# Minibinder design against an Acidimicrobiia glycerophosphodiester phosphodiesterase

The site on this glycerophosphodiester phosphodiesterase, from an Acidimicrobiia bacterium, poses a problem of mixed chemistry. Aromatic rings, proline and other nonpolar groups lie among aspartates, arginines and histidines, many of them on loops. A binder has to cover the greasy parts without stripping water from polar groups that it cannot pair with.

Target sequence: MTLVVAHRGASASARQNTVEAFRLARRVGADWVELDVRRTAEGVLVAHHDAHLPDGRLIAHTPRDELPDWVPSLAESLEACDGMGVLVVIRNDPDEADYDRENTVAVAVAGLTSAYRPYDEVMISSFNGATVERIRQVDERLATALLMFDPVRVLQGVDRAAAGGHAAIQPYHATVDAALLRRARRASVGVWAWTVNDAVAAEELVRLGVDAIITDDCPTVREVVTRLAAESPPPAGPPQPQRSQ

Starting binder, 94 residues: MTLEEFIQYLKNFIESLHEQLKSLKKPNDKQEKLFKDVQETFKELEDFVKKYGDSNLDKEEFKKKYKKKFKKFLEKLEKFIKEFKKELKKNGLF

Here is the predicted structure of the unmutated complex.
Amino acid sequence: MTLVVAHRGASASARQNTVEAFRLARRVGADWVELDVRRTAEGVLVAHHDAHLPDGRLIAHTPRDELPDWVPSLAESLEACDGMGVLVVIRNDPDEADYDRENTVAVAVAGLTSAYRPYDEVMISSFNGATVERIRQVDERLATALLMFDPVRVLQGVDRAAAGGHAAIQPYHATVDAALLRRARRASVGVWAWTVNDAVAAEELVRLGVDAIITDDCPTVREVVTRLAAESPPPAGPPQPQRSQ
Amino acid sequence: MTLEEFIQYLKNFIESLHEQLKSLKKPNDKQEKLFKDVQETFKELEDFVKKYGDSNLDKEEFKKKYKKKFKKFLEKLEKFIKEFKKELKKNGLF
């Protein structure tokens, strides 16, 4: 059954990447919460999408105690997601002011997530492949995924994820089709599509057999998933035997 | 994946991306021009592959021409995608 992943928490009901948004996620129909991680001046991990606060300050140059109260630490965020899976996205872009060349955030994330959550309740991903590889180097028991946008990288991504021991790729939803799903299934690589808020698109993706949908509209995606599961219960187990092509 | 399957995959992606942009806003002149450039270079690539793609001969000329057409298409696609990502970010989707 396709997982419903709350993009930055219940972000339609509360401010994104906050404890309130994380706690509300199950009520709005999520199985998992997605959140974004940055670091403060002293290296404290916090939940925030952009490198800069709304007031323009760079989080990486701001002490934790000077951040707005609504910016939670990663530890507080992991606790707020109790009873749900957590997808931790490390944003590490070479073109941003907080670029982390040495992947120190990845090392800290690996240590913190394994300390706070069972391994089967956590996945860590990034658009930066080296960052994701660093997670695996620190602790190979942590599930990882490659975030992807463009179609050439997505097509190469299944084989790259398989070779790197990553559990999934996380492509922009417009790159997902039946052929990609067949290739991913043959490689035992999951497909987590983002960001899907449209019911028609969600239905197409669920029928294709994506493993998860990352969404701002959990109620809409939950309805689609539940309805389609009731139409034809799937066979037990993964579709492994059909991969000999 | 076959070359035909790859070309069809790219075609479907381009169409979907255009639909997604229109759902977010009315495309401005810059965005329409960038998309038109993608369509034109893709059409040239698609037509080339359809005309010569079934050759069983290992041809350096085919590879050279394909690589040139694909690079031209990719340059236009990258420019359009960069603009599209800005729209996704403005809408909290990236």
């Amino acid at each position: 059954m396709t997982l419903v992943v709350a993009h930055r928490g219940a972000s339609a009901s509360a401010r994104q990447n906050t404890v309130e948004a994380f706690r509300l996620a199950r009520r709005v129909g999520a199985d998992w919460v997605e959140l974004d991680v940055r670091r403060t001046a002293e290296g404290v991990l916090v939940a925030h999408h952009d490198a800069h606060l709304p007031d323009g300050r760079l989080i990486a140059h701001t002490p934790r105690d000077e951040l707005p109260d609504w910016v939670p630490s990663l530890a507080e965020s992991l606790e707020a997601c109790d009873g749900m899976g957590v997808l931790v996205v490390i944003r590490n872009d070479p073109d941003e002011a907080d670029y982390d060349r040495e992947n120190t955030v990845a090392v800290a994330v690996a240590g913190l997530t394994s300390a706070y959550r069972p391994y089967d309740e956590v996945m860590i991903s990034s658009f930066n492949g080296a960052t994701v590889e660093r997670i695996r180097q620190v602790d190979e028991r942590l599930a990882t995924a490659l975030l992807m946008f463009d179609p050439v990288r997505v097509l190469q991504g299944v084989d790259r994820a398989a070779a790197g021991g990553h559990a999934a790729i996380q492509p922009y939803h417009a790159t997902v089709d039946a052929a990609l799903l067949r290739r991913a299934r043959r490689a035992s690589v999951g497909v987590w599509a983002w960001t899907v808020n449209d019911a028609v698109a969600a239905e197409e993706l669920v029928r294709l057999g994506v493993d998860a949908i990352i969404t701002d509209d959990c109620p809409t995606v939950r309805e689609v998933v539940t309805r389609l599961a009731a139409e034809s219960p799937p066979p037990a187990g993964p579709p492994q035997p059909q991969r000999s092509q | 994946m076959t070359l035909e399957e790859f070309i069809q995959y790219l075609k479907n992606f381009i169409e979907s991306l255009h639909e997604q942009l229109k759902s977010l806003k009315k495309p401005n002149d810059k965005q329409e021009k960038l998309f038109k450039d993608v369509q034109e270079t893709f059409k040239e690539l698609e037509d080339f592959v359809k005309k010569y793609g079934d050759s069983n001969l290992d041809k350096e000329e085919f590879k050279k021409k394909y690589k040139k057409k694909f690079k031209k298409f990719l340059e236009k696609l990258e420019k359009f995608i960069k603009e599209f990502k800005k729209e996704l970010k403005k809408n909290g989707l990236f």

All structures and outcomes here were computed, and none rests on a binding measurement. Each trial applied swaps to the current lead, the best design up to that point. The swaps came in groups, so no outcome can be assigned to one alone.

## The C-terminal tail and the helices

Trial 1. Carrying p.Tyr9Gln + p.Phe94His, the binder was predicted to be much weaker than the starting design. Tyr9, on binder helix 1, had covered target Pro151, Leu155, Thr175 and Asp177, while Phe94, at the tip of the tail, had rested on target Phe127 and Trp194. Both replacements were smaller and more polar, which may have weakened two separate footholds, but the variant could not be placed reliably.

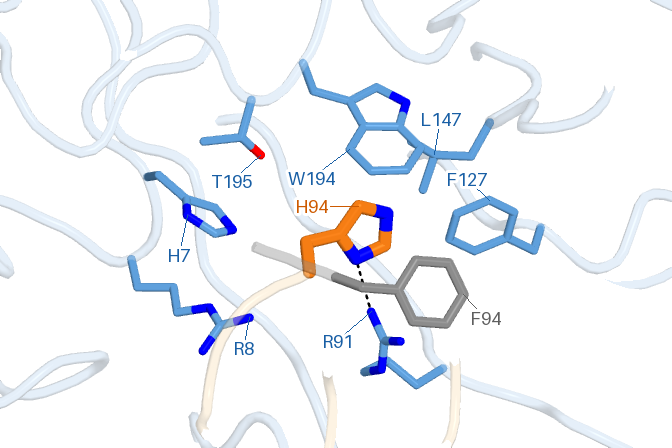
The p.Phe94His swap near target Arg91, Phe127 and Trp194, with the old side chain gray, the new one orange and target residues blue. Dashes in these pictures mark polar contacts in a single prediction; the discussion ignores those that don't recur across predictions.

Trial 2. Assessed with p.Leu17Val + p.Gln20His + p.Phe94Trp, the binder outperformed the starting design in prediction. Trp94 kept the backbone hydrogen bonds to target Arg8 and His49, and its larger ring reached Phe149 as well as Phe127 and Trp194. On helix 1, His20 packed against target Tyr172 and hydrogen-bonded to it, where glutamine had only grazed it. Position 17 remained marginal. Fuller contact with the target's aromatic rings plausibly explained the gain, and this design became the current lead.

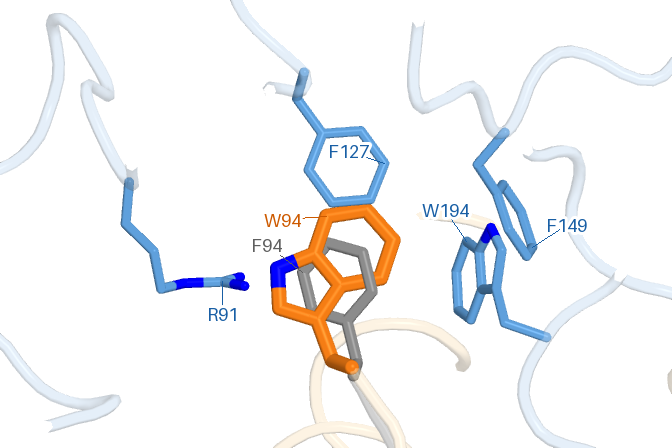
The p.Phe94Trp swap beside target Phe127, Phe149 and Trp194.

Trial 3. Predicted binding after p.Leu10Met + p.Phe84Tyr + p.Leu93Asn was far worse than that of the current lead. Leu10 had hardly met the target, but Phe84, on helix 3, had lain against target Phe149 and Tyr172, and Leu93, in the tail, against Thr195. Adding polar groups at these two packed positions may have been costly. No dependable complex emerged to check this against.

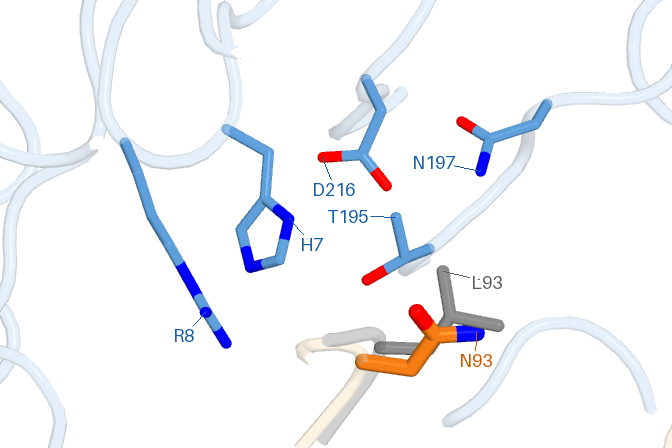
The p.Leu93Asn swap near target Thr195, Asn197 and Asp216.

## The helix faces over target Phe149 and Pro151

Trial 4. With p.Phe70Ile + p.Phe84Ile + p.Leu88Met, all on helix 3, the binder was probably weaker than the current lead. Ile70 lost target Val152, and Ile84 kept Phe149 but lost Tyr172. Met88 also left Tyr172, moving to target Phe127, Phe149 and Trp194. The binder shifted, and its Leu93 came off target Thr195. Methionine's new contacts apparently did not repay these losses.

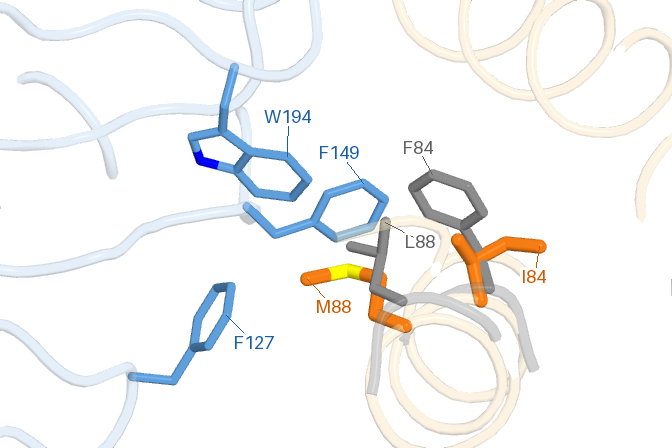
The p.Leu88Met + p.Phe84Ile swaps near target Phe127, Phe149 and Trp194, with the old binder laid onto the new pose.

Trial 5. Modelled with p.Tyr9Trp + p.Gly92Ile, the binder underperformed the current lead by a wide margin. Tyr9 had hydrogen-bonded to the backbone of target Pro151, and tail residue Gly92 had skimmed target His7, Arg8 and Asp216. Isoleucine adds bulk and forbids backbone angles that glycine allows, so it may have disturbed the tail. The indole at position 9 could equally have fitted badly, and no trustworthy pose was available to decide.

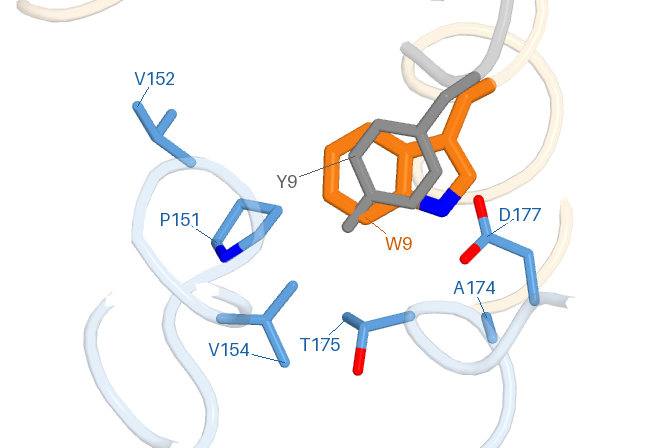
The p.Tyr9Trp swap near target Pro151, Thr175 and Asp177.

Trial 6. Binding after p.Phe13His + p.Phe84Gln was computed to be far worse than that of the current lead. Phe13, on helix 1, had spanned target Pro151, Tyr172, Ala174 and Thr175. His13 gained hydrogen bonds to Asp177 and the Pro151 backbone but gave up Tyr172 and Ala174, and Gln84 also lost Tyr172. The new bonds seemed a poor exchange for nonpolar cover.

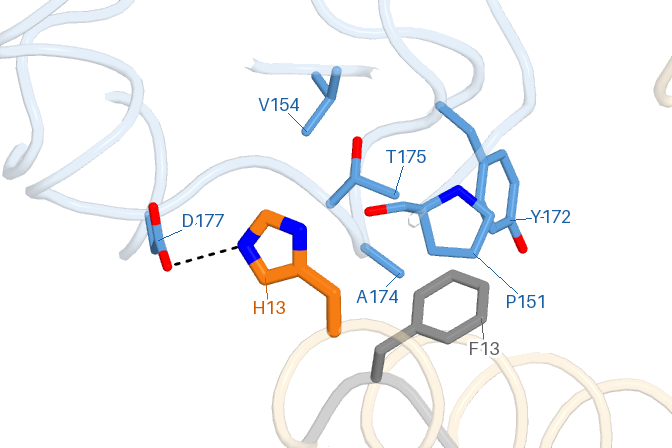
The p.Phe13His swap among target Pro151, Tyr172, Thr175 and Asp177.

Trial 7. Carrying p.Phe6Arg + p.Phe13Tyr, the binder was expected to be weaker than the current lead. On helix 1, Phe6 had only brushed target Val152, and Arg6 found no lasting partner. Tyr13 retained target Pro151, Ala174 and Thr175 but lost Tyr172. Its hydroxyl may have unsettled the ring, or arginine may have suited the nonpolar surroundings poorly.

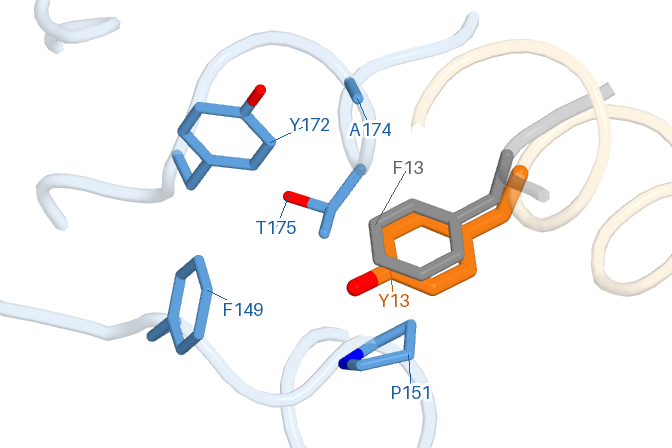
The p.Phe13Tyr swap near target Pro151, Tyr172, Ala174 and Thr175.

Trial 8. Assessed with p.Phe13Tyr + p.Phe84Tyr + p.Lys85Tyr, the binder fell far short of the current lead in prediction. This time Tyr13 kept all of phenylalanine's partners and hydrogen-bonded to the backbone of target Phe149. On helix 3, Tyr85 reached target Phe127, whereas lysine had lain on Phe149. Tyr84 and the unchanged His20 both lost target Tyr172, suggesting that the added bulk disrupted the fit around that ring.

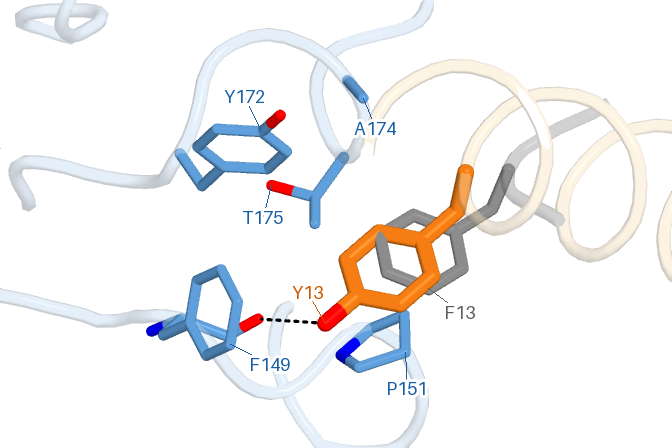
The p.Phe13Tyr swap beside target Phe149, Pro151 and Tyr172.

Trial 9. Predicted binding after p.Phe70Met + p.Lys89Leu was worse than that of the current lead. Met70 let go of target Val152. Leu89, on helix 3, packed against target Phe127 but could not replace lysine's salt bridge to target Glu96. The binder moved, separating its Phe84 from target Tyr172 and its Trp94 from Phe149, which probably outweighed the added nonpolar contact.

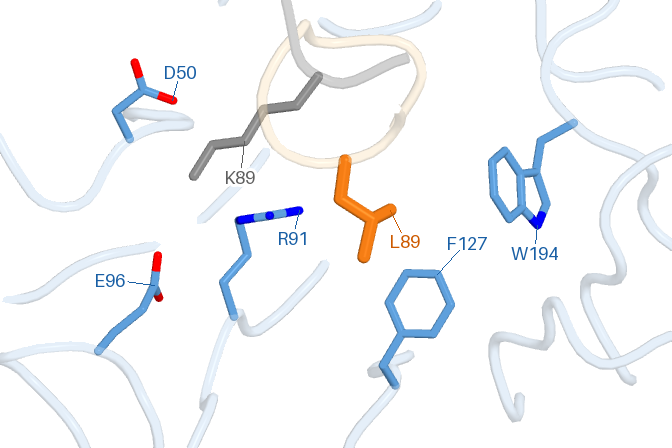
The p.Lys89Leu swap near target Glu96 and Phe127.

Trial 10. With p.Leu74Ile + p.Phe84Met, the binder was probably much weaker than the current lead. Position 74, on helix 3, was only in glancing contact with target Val152 before and after. Met84 held target Phe149 but missed Tyr172, and the neighbouring Lys85 lost Phe149. Nonpolar character alone thus seemed insufficient at position 84, although the branched Ile74 may also have upset the binder's own packing.

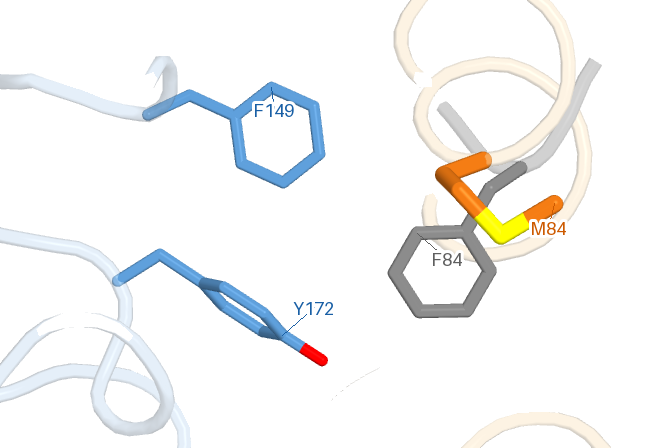
The p.Phe84Met swap beside target Phe149 and Tyr172.

Trial 11. Modelled with p.Tyr9Ile + p.Phe70Ile, the binder badly underperformed the current lead. Ile9 lost tyrosine's hydrogen bond and its packing on target Pro151 and Thr175, touching only Asp177, whose carboxylate it could not satisfy. Ile70 again lost target Val152. Binder His20 and Phe84 also stopped packing against target Tyr172, so the damage appeared to spread beyond the swapped positions.

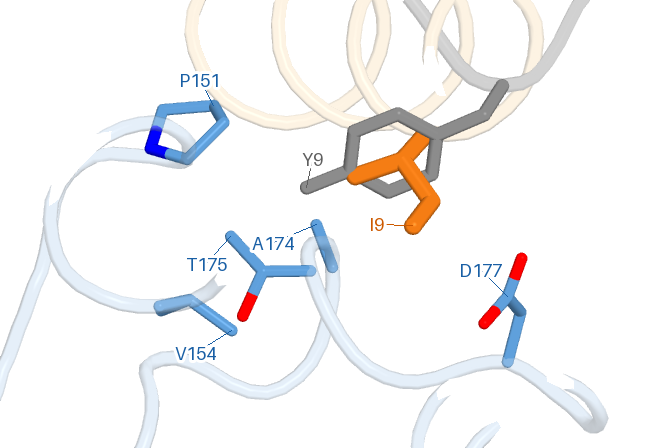
The p.Tyr9Ile swap near target Pro151, Thr175 and Asp177.

## Around target Asp150, Tyr172 and Ala174

Trial 12. Binding after p.Ser16Asn + p.Ile81Leu was predicted to be far better than that of the current lead. Ser16, on helix 1, had scarcely reached target Ala174, whereas the longer Asn16 packed against it and hydrogen-bonded to its backbone. On helix 3, Leu81 kept target Phe149 and added Asp150. Both swaps seemed to extend the interface without crowding it, and both suit a helix better than the residues they replaced. Binder Phe70 lost target Val152, so that contact looked dispensable. This design became the current lead.

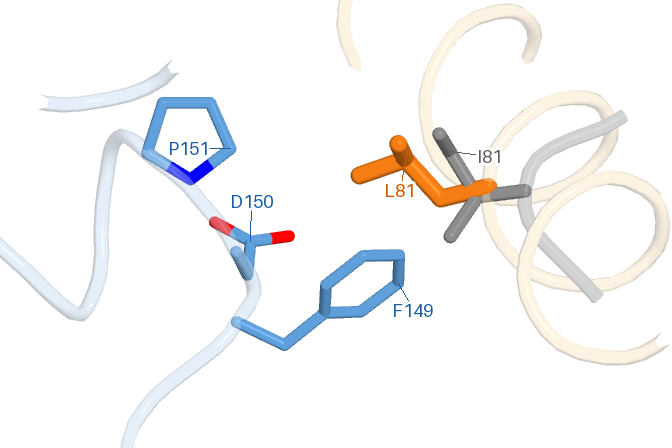
The p.Ile81Leu swap beside target Phe149, Asp150 and Pro151.

Trial 13. Carrying p.Val17Phe + p.Leu81Val, the binder was expected to be much weaker than the current lead. Val17 had rested on target Tyr172 alone, while Phe17 also reached Phe149, Ala174 and Thr175. However, binder Phe13 lost Tyr172, perhaps displaced by the new ring, and the shorter Val81 lost target Asp150. Touching more of the target did not appear to mean fitting it better.

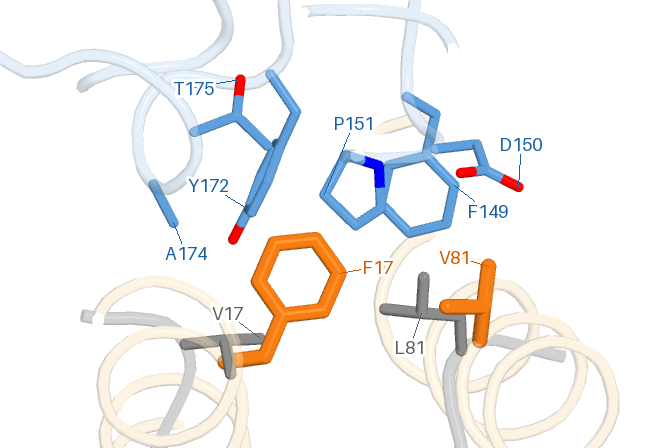
The p.Val17Phe + p.Leu81Val swaps near target Phe149, Asp150, Tyr172 and Ala174.

Trial 14. Assessed with p.Lys71Asp + p.Phe84Leu, the binder outperformed the current lead in prediction. Position 71, on helix 3, made no persistent contact in either form. Leu84, unlike earlier replacements there, kept both target Phe149 and Tyr172. Binder Leu81 also gained target Pro151, and Leu88 gained Tyr172. The compact leucine may have let helix 3 settle closer, though the charge reversal could have contributed. This design became the current lead.

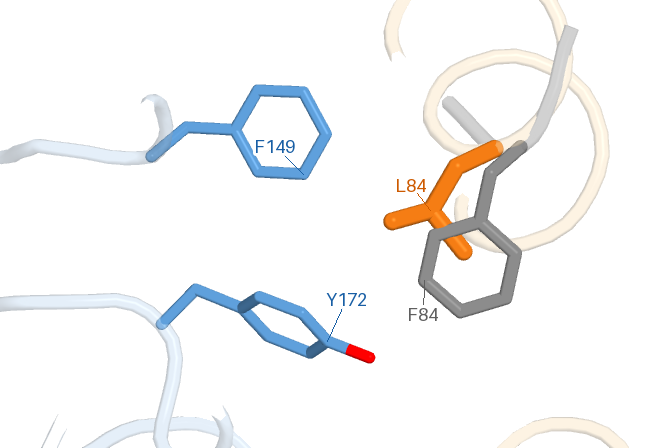
The p.Phe84Leu swap beside target Phe149 and Tyr172.

## Helix 1 and the periphery

Trial 15. Computed binding after p.Tyr9His + p.Phe13Leu was worse than that of the current lead. His9 left target Pro151 and Thr175 for Ala179 and Leu180, and hydrogen-bonded to Asp177. Leu13 gained target Leu155 but lost Tyr172 and Ala174. Binder Asn12 and Asn16 lost their hydrogen bonds to target Asp177 and Ala174 respectively, suggesting that helix 1 sat less well.

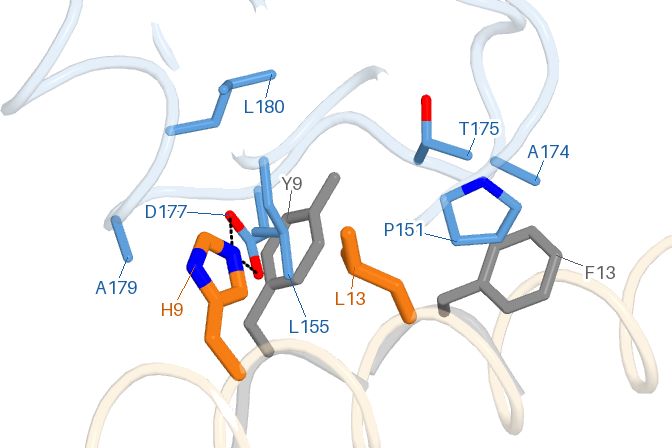
The p.Tyr9His + p.Phe13Leu swaps near target Pro151, Leu155, Thr175 and Asp177.

Trial 16. With p.Lys30Leu + p.Gln31Val, the binder was predicted to be no different from the current lead. Both positions lay on helix 2, without steady target contact before or after, so the added nonpolar surface had nothing to bind. Binder Val17 lost target Tyr172 and Trp94 lost a backbone hydrogen bond to target Arg91, at no evident cost. The swaps were not kept.

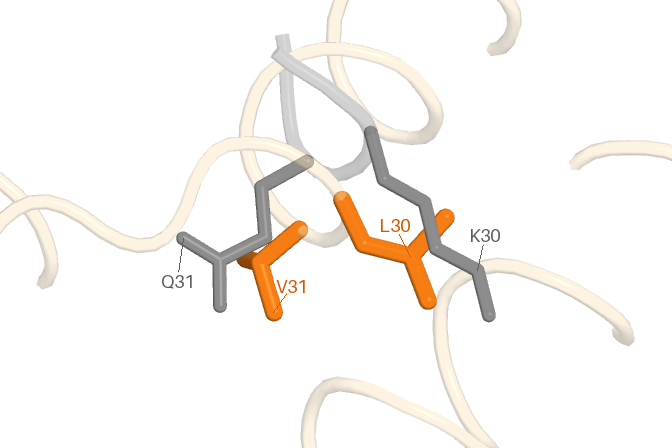
The p.Lys30Leu + p.Gln31Val swaps, with no target residue close enough to draw.

Trial 17. Modelled with p.Leu81Val + p.Leu88Phe + p.Leu93Val, the binder greatly underperformed the current lead. Val81 kept target Pro151 but lost Phe149 and Asp150. Phe88 merely matched leucine's partners, Phe149 and Tyr172. Val93 retained the backbone hydrogen bond to target Thr195 but no longer packed against it. Valine was probably too short at these positions, and the hydrogen bonds of binder Asn12 and Asn16 also disappeared.

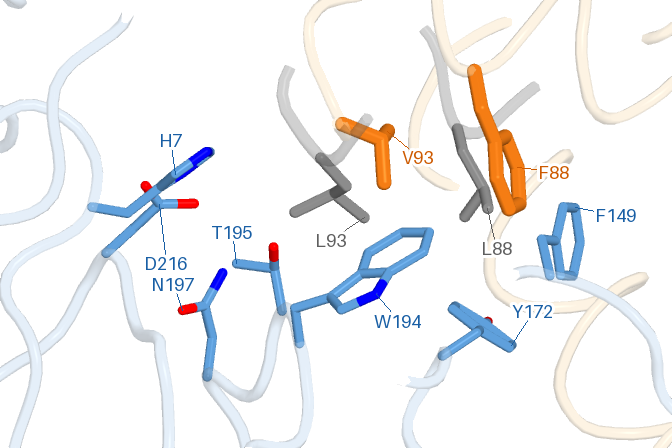
The p.Leu93Val + p.Leu88Phe swaps near target Phe149, Tyr172 and Thr195.

Trial 18. Predicted binding after p.Glu4Ser + p.Tyr9Ser was on par with that of the current lead. Position 4, on helix 1, stayed clear of the target. Ser9 gave up target Pro151 and Thr175 but kept Leu155 and hydrogen-bonded to Asp177, while binder Leu77 picked up Pro151. These contacts may have compensated, so an aromatic ring at position 9 did not look essential in this background. The swaps were not kept.

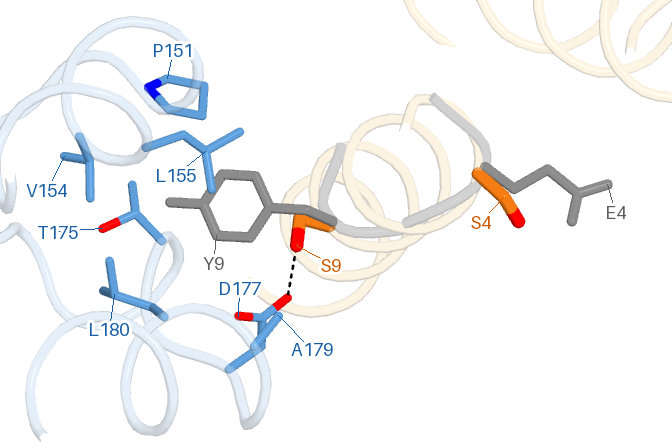
The p.Tyr9Ser + p.Glu4Ser swaps, with target Pro151, Leu155, Thr175 and Asp177.

## The whole interface

The best design came from trial 14 and was predicted to bind far better than the start. It carried p.Ser16Asn + p.Leu17Val + p.Gln20His + p.Lys71Asp + p.Ile81Leu + p.Phe84Leu + p.Phe94Trp, and its interface was modelled with confidence.

Its sequence: MTLEEFIQYLKNFIENVHEHLKSLKKPNDKQEKLFKDVQETFKELEDFVKKYGDSNLDKEEFKKKYKKKFDKFLEKLEKFLKELKKELKKNGLW

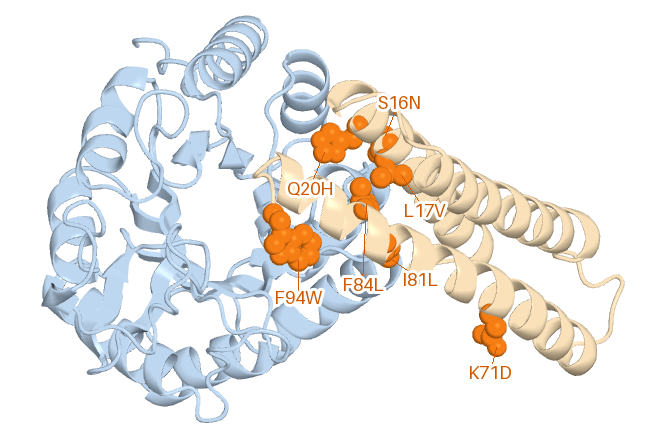
The whole complex, with the target pale blue, the binder pale orange and side chains that differ from the start as orange spheres.

The predictions favored close nonpolar packing around target Phe149, Pro151 and Tyr172, supplied by binder Phe13 and by leucines at 81, 84 and 88. Beside that core, they favored polar side chains with a partner in reach: Asn16 for the target Ala174 backbone and His20 for target Tyr172. The preferred tail had Gly92, Leu93 against target Thr195, and a large aromatic, Trp94, against target Phe127, Phe149 and Trp194, with its backbone bonding to target Arg8, His49 and Arg91. Position 9 accepted tyrosine or, in the one background tried, serine.

They disfavored designs that replaced Phe13, put a large ring at 17, shortened 81 or 93 to valine, or gave 84 a side chain that missed target Tyr172. Because the swaps were grouped, these preferences remain inferences. Extra contacts and hydrogen bonds were generally not favored when they came at the expense of packing around that tyrosine.